Mutations in a minibinder against a Treponema DUF4160 protein

The target is a DUF4160 domain-containing protein from Treponema.

Target sequence: MPSISRFFGIVIYMYPDDHNPPHFHALCDDRSCIVDINKAKAKGDLTKREKKLVEAWAEIHRNELLNNWDLMMRENRVNDIEPLK

Starting binder: QEEEDDDDEEDLIIIVRMFAEAADSMSRSQLRSLLRFMENLFDEFFEENGRRARGTEAARAFRELIERLERRIAQ

All structures and binding effects described here are computed, and none has been measured.

The first mutant carries S25->D, and predicted affinity falls. The binder's S25, in its first helix, has no steady contact with the target, yet with aspartate there the binder cannot be placed reliably. No lost contact explains this, although aspartate is generally a poor helix former. The starting design remains the current lead.

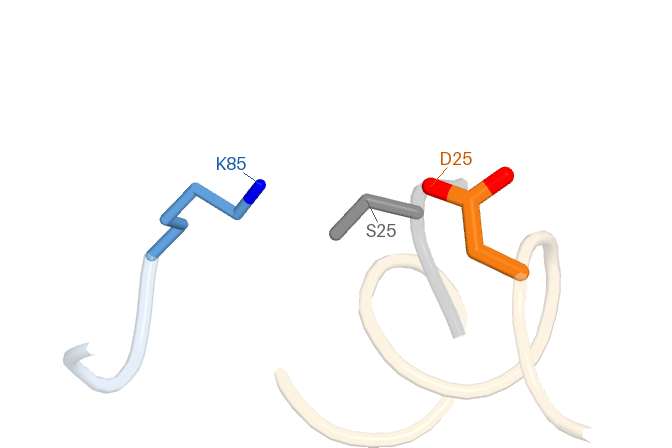
S25->D near the target's K85, with the old side chain gray, the new one orange and target residues blue. These views use one predicted model apiece and draw its polar contacts as dashes; only those that persist from model to model count as bonds in the text.

With D11->E and N40->R, computed binding goes up sharply. In the first helix, E11 keeps the aspartate's packing and salt bridge with the target's R49. In the second, N40 had no steady partner, whereas the long, positive R40 forms a salt bridge with the target's E59. That new pairing is a plausible source of the gain, but neither mutation is tested alone. Both pass into the current lead.

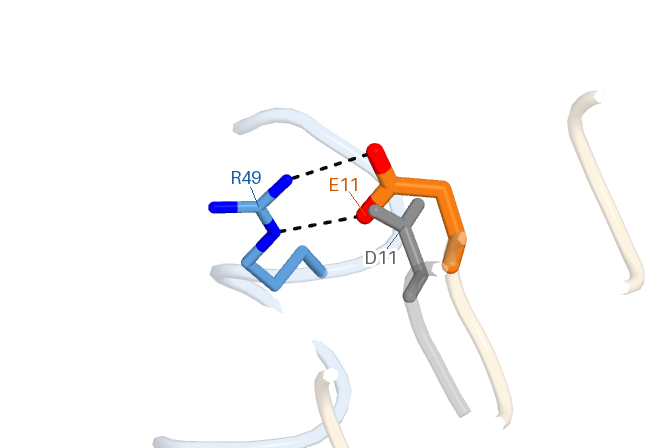
D11->E beside the target's R49.

Combining I14->V, M18->F and F37->L makes the modelled interface deteriorate badly, leaving no dependable pose. In the current lead, I14 lies against the target's R49, M18 against its F8 and L53, and F37 across its K52, E55 and A56. All three replacements are hydrophobic, which suggests that size and shape matter too. The mutant is discarded.

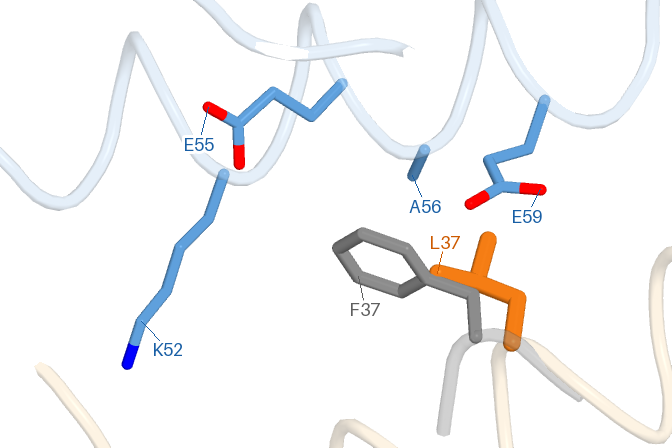
F37->L with the target's K52, E55, A56 and E59.

A mutant with I15->D, M18->F and F37->W ranks far worse, and its placement is uncertain. The binder's I15 rests on the target's R49 and K52, whose long hydrocarbon stems can support nonpolar packing despite their charged tips. Aspartate offers little such surface, and the larger rings at 18 and 37 may crowd the fit. Any of these could be responsible, and none is kept.

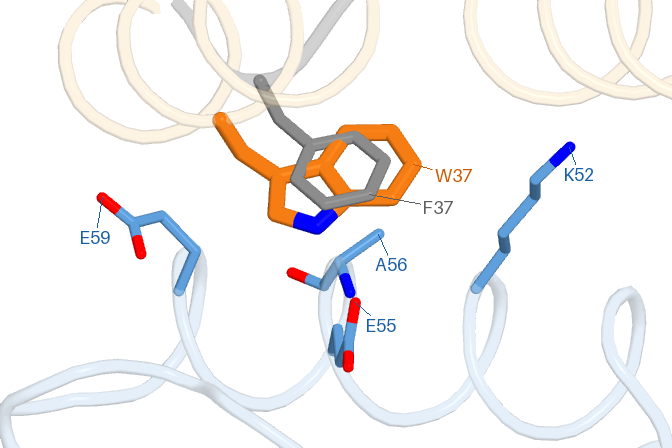
F37->W with the target's K52, E55, A56 and E59.

Next come E3->Q and E21->H, and predicted affinity rises. Neither first-helix glutamate had a steady target contact, and Q3 has none either. H21, however, hydrogen bonds to the backbone of K85, the target's terminal residue. This bond may help, as may removing negative charge from a very acidic helix. The pair joins the current lead.

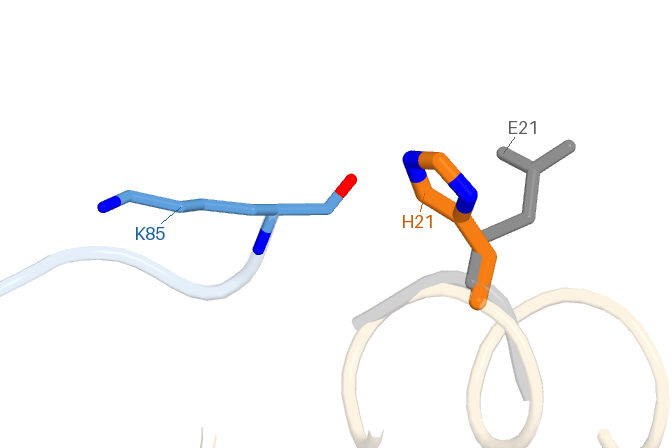
E21->H beside the target's K85.

When E11->N is paired with E44->L, computed binding drops steeply. The binder's E11 had formed a salt bridge with the target's R49, and E44, on the second helix, with the target's K41 and K52. Neutral side chains cannot replace these charge pairs, which probably explains why no convincing pose emerges. Both glutamates stay.

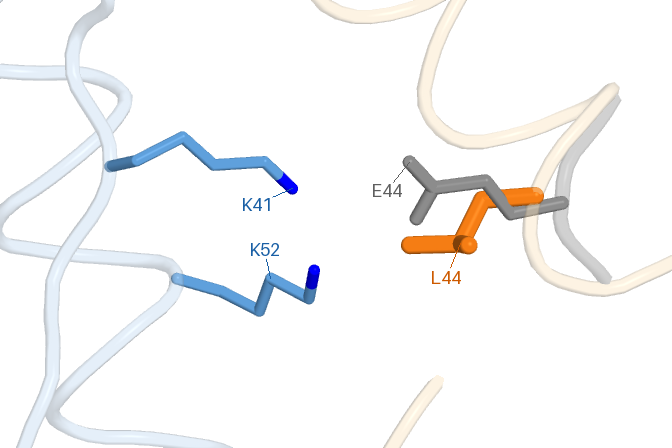
E44->L with the target's K41 and K52, the mutant overlaid on the earlier design's pose.

E9->V leaves predicted affinity essentially unchanged. Neither glutamate nor valine at this first-helix position makes steady contact with the target, so the side chain seems to matter little. The current lead retains E9.

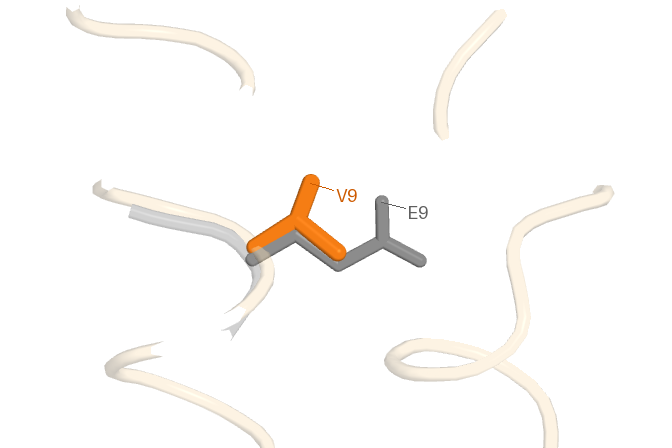
E9->V, with no target residue close enough to be drawn.

With S33->G, the modelled interface deteriorates markedly. This second-helix serine sits against the target's E59 and I60, while glycine only grazes E59. The binder's L34 and F37 pick up packing on the target's I60 and E59 respectively, but H21 loses its hydrogen bond and R36 comes near the target's like-charged R62. These shifts may be what costs this particular design, and the mutation is set aside.

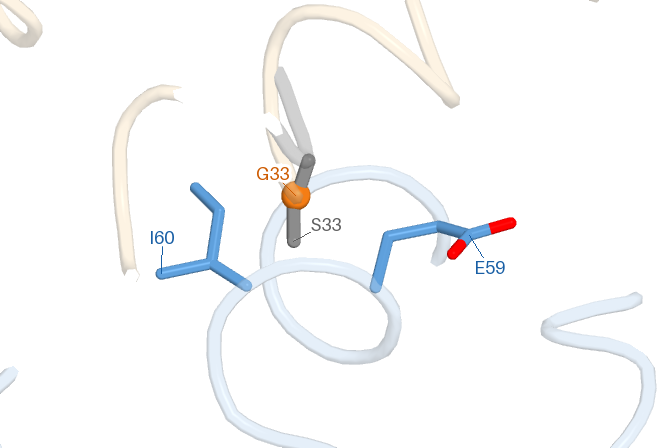
S33->G with the target's E59 and I60.

The mutant M26->R ranks far worse. From the loop between the first two helices, the binder's M26 packs against the target's I60. Arginine is also long and flexible, but its charged tip is probably unwelcome against this hydrocarbon surface. The binder finds no reliable position, and methionine stays.

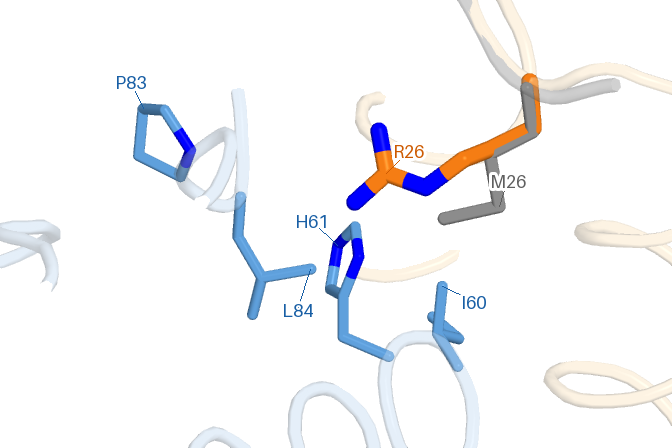
M26->R with the target's I60, H61, P83 and L84, the mutant overlaid on the earlier design's pose.

F19->Y, R36->K and E44->D together send computed binding far down, with no trustworthy pose. The binder's F19 had packed on the target's L53 and A56, where tyrosine would add a polar hydroxyl. R36 had paired with the target's E59, and E44 with its K41 and K52. Their replacements keep the charges but shorten the reach. Each change looks conservative, yet the combination is rejected, with no single cause identifiable.

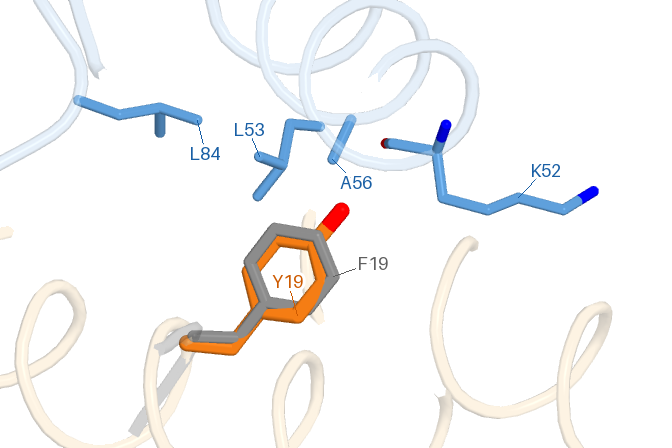
F19->Y with the target's K52, L53, A56 and L84, the mutant overlaid on the earlier design's pose.

For E11->R, S33->G and F37->W, predicted affinity falls heavily. The binder's position 11 now presents a positive charge to the target's R49, its former salt-bridge partner. Glycine removes the side chain beside the target's E59 and I60, and tryptophan enlarges the ring over its A56. Repulsion is a reasonable suspect, but the uncertain pose cannot separate the effects. The current lead stands.

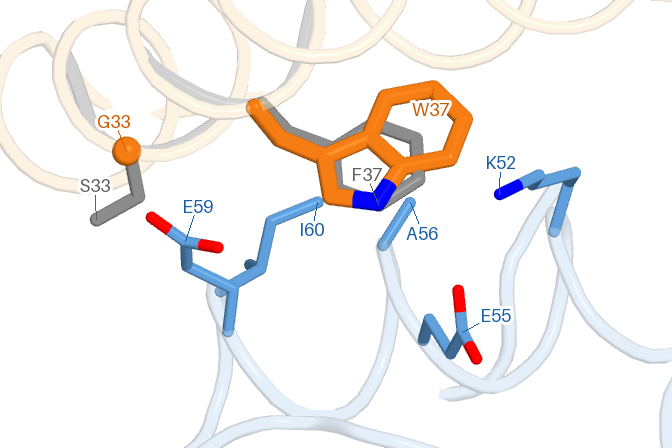
F37->W and S33->G with the target's K52, E55, A56, E59 and I60, the mutant overlaid on the earlier design's pose.

Introducing M18->W and F37->I gives a mutant that ranks much worse and has no well-defined pose. A rigid double ring replaces the pliable methionine against the target's F8 and L53, while a smaller, branched side chain replaces the flat ring along the target's helix. Either could spoil the fit, and both are dropped.

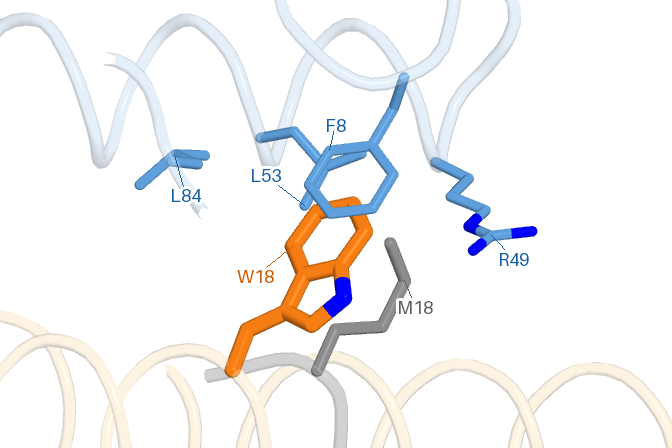
M18->W with the target's F8, R49, L53 and L84.

After I14->Y, computed binding goes down substantially. Tyrosine still packs on the target's R49, but the neighbouring binder residue I15 loses its contact with that arginine, and H21 loses its hydrogen bond. The binder's F19 gains contact with the target's L84. The bulkier ring may be nudging the first helix out of its preferred position, and I14 is retained.

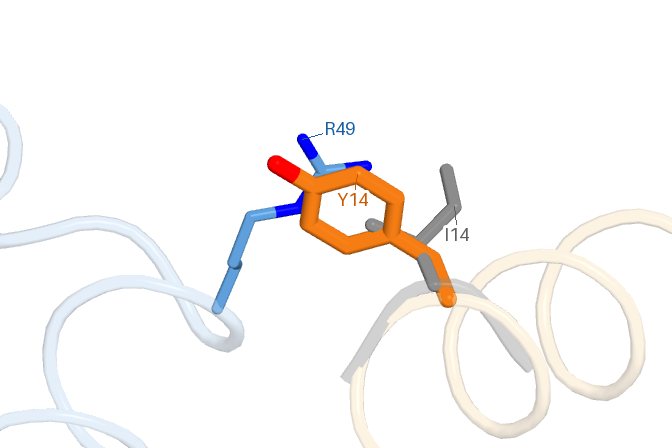
I14->Y beside the target's R49.

F19->L improves the modelled interface. Leucine packs on the target's L53 and A56, just as phenylalanine did. Elsewhere, the binder's F37 gains contact with the target's E59, and R36 approaches the like-charged R62. The smaller hydrophobic side chain may let the helices settle more comfortably, since its own partners are unchanged. This mutant becomes the current lead.

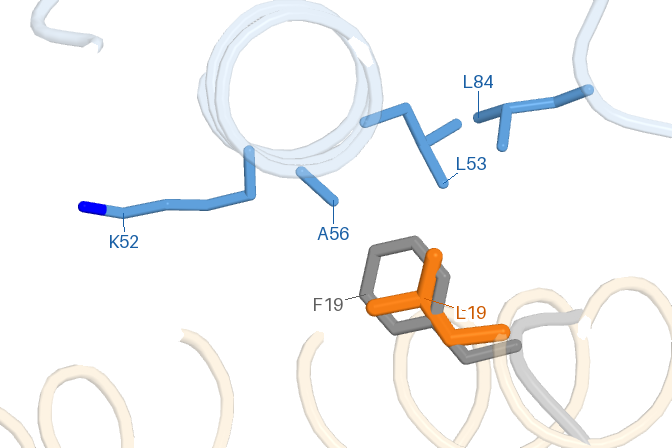
F19->L with the target's K52, L53, A56 and L84.

With H21->W and E44->D, predicted affinity falls. In the current lead H21 only brushes the target's K85, and tryptophan does the same. The clearer difference is at the binder's position 44, where aspartate loses the salt bridges to the target's K41 and K52. It is probably too short to reach them, though the tryptophan may also contribute. Neither mutation is kept.

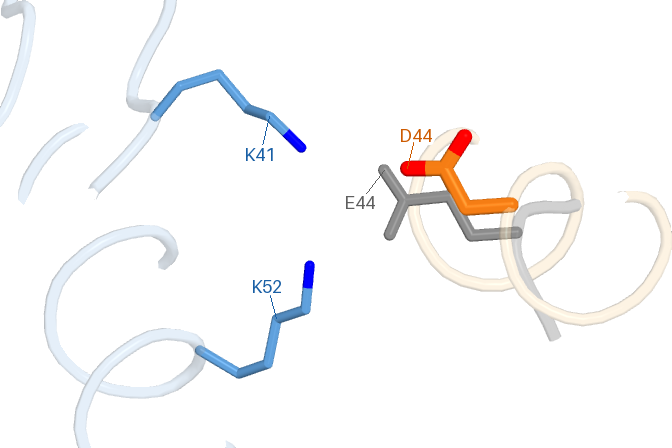
E44->D with the target's K41 and K52.

The combination S33->G, L41->F and R51->P ranks better. The binder's G33 only skims the target's E59 and I60, F41 takes over leucine's packing on the target's K52, and P51, in the third helix, has no steady target contact, like the arginine before it. The binder's Q30 gains a hydrogen bond to the target's E82 and R36 packs on its E59, while D8 loses a salt bridge to the target's K48 and I14 leaves its R49.

S33->G alone was very damaging in an earlier lead, so its effect apparently depends on the surrounding sequence. The broader ring at 41 may compensate, but no mutant isolates it. All three mutations enter the current lead.

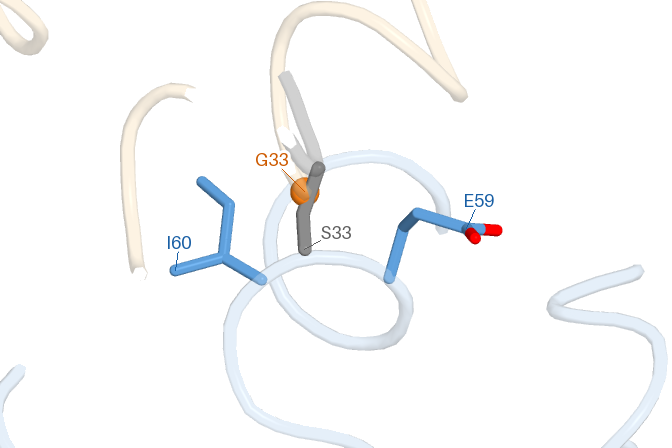
S33->G with the target's E59 and I60.

M26->L with S27->N leaves computed binding about level. In the binder's loop, leucine preserves the packing on the target's I60, and position 27 still has no steady partner. The binder's A22 gains contact with the target's L84, while Q30 loses its hydrogen bond and R36 its packing on the target's E59. These changes may offset one another, and the current lead is kept.

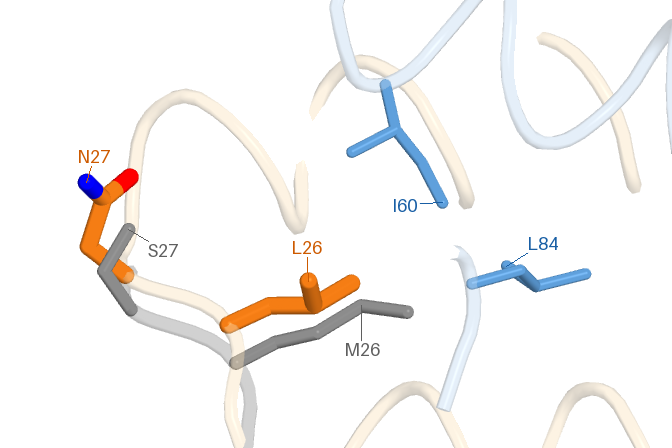
M26->L and S27->N with the target's I60 and L84.

A mutant bearing E9->V, M26->L and T56->S ranks about the same. The binder's position 9 and loop position 56 make no steady target contact before or after. L26 again packs on the target's I60, with the same shifts at A22, Q30 and R36. Given the earlier arginine result, position 26 seems to need a nonpolar side chain, though not necessarily methionine. These mutations are not adopted.

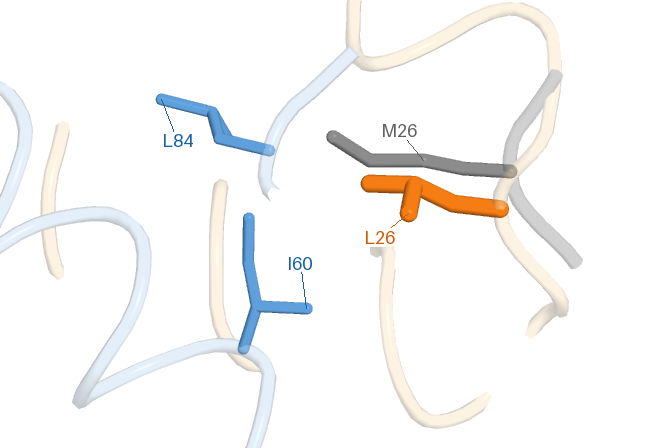
M26->L with the target's I60 and L84.

With L19->W, S25->W and R36->E, the modelled interface deteriorates severely, and the binder takes a different pose. W19 leaves the target's L53, packing on its A56 and I60 and hydrogen bonding to the A56 backbone. W25 loses serine's faint touch on the target's K85, and E36 gives up arginine's packing and salt bridge with the target's E59. Extra bulk and charge reversal could both be driving the rearrangement. The mutant is discarded.

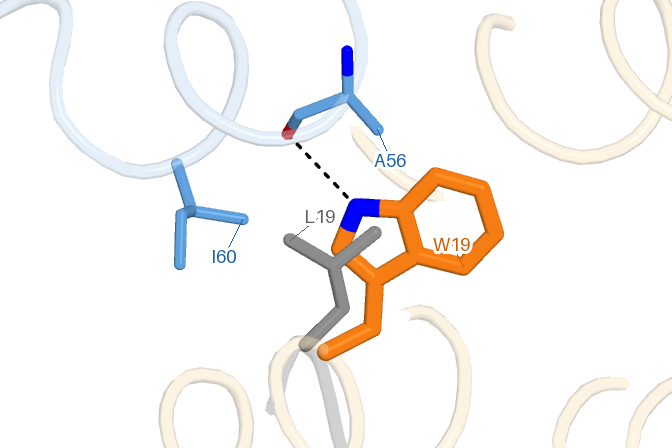
L19->W with the target's A56 and I60, the old binder overlaid on the new pose.

The best design overall carries E3->Q, D11->E, F19->L, E21->H, S33->G, N40->R, L41->F and R51->P. It ranks far better than the start, and its interface is predicted with confidence.

Final binder: QEQEDDDDEEELIIIVRMLAHAADSMSRSQLRGLLRFMERFFDEFFEENGPRARGTEAARAFRELIERLERRIAQ

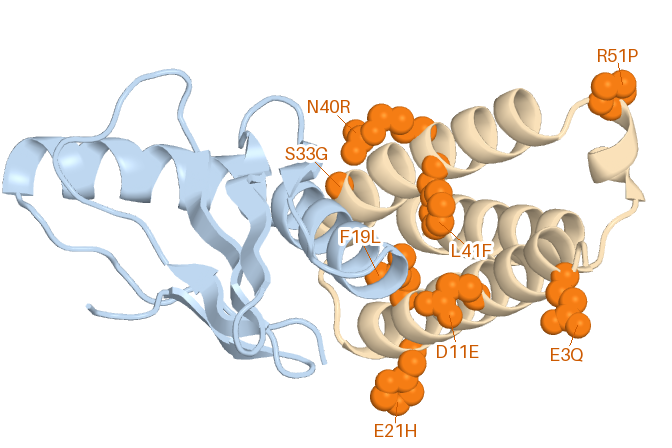
The whole final complex, with the target pale blue, the binder pale orange and side chains that differ from the start as orange spheres.

The predictions favor a binder that lays well-fitted nonpolar side chains along the target's helix from R49 to I60. The binder's I15 covers the stems of R49 and K52, M18 reaches F8, R49 and L53, and L19, preferred over phenylalanine, meets L53 and A56. The binder's F37 spans the target's K52, E55, A56 and E59, with F41 also on K52. The target's I60 is covered by methionine or leucine at binder position 26, together with L34 and Q30, which also hydrogen bonds to the target's E82.

Around this core, the models favor long, complementary charges: glutamate at binder position 11 for the target's R49, glutamate at 44 for its K41 and K52, and arginines at 36 and 40 for its E59, even with its R62 nearby.

The predictions disfavor arginine at binder position 26, aspartate at 25 and tyrosine at 14. Mutants that remove or reverse the paired charges, shorten E44, put larger rings at 18 or 19, or replace I15 or F37 also rank worse, although those changes always come with others. Glycine at 33 is accommodated in only one of the settings tried, so it is best regarded as part of that combination.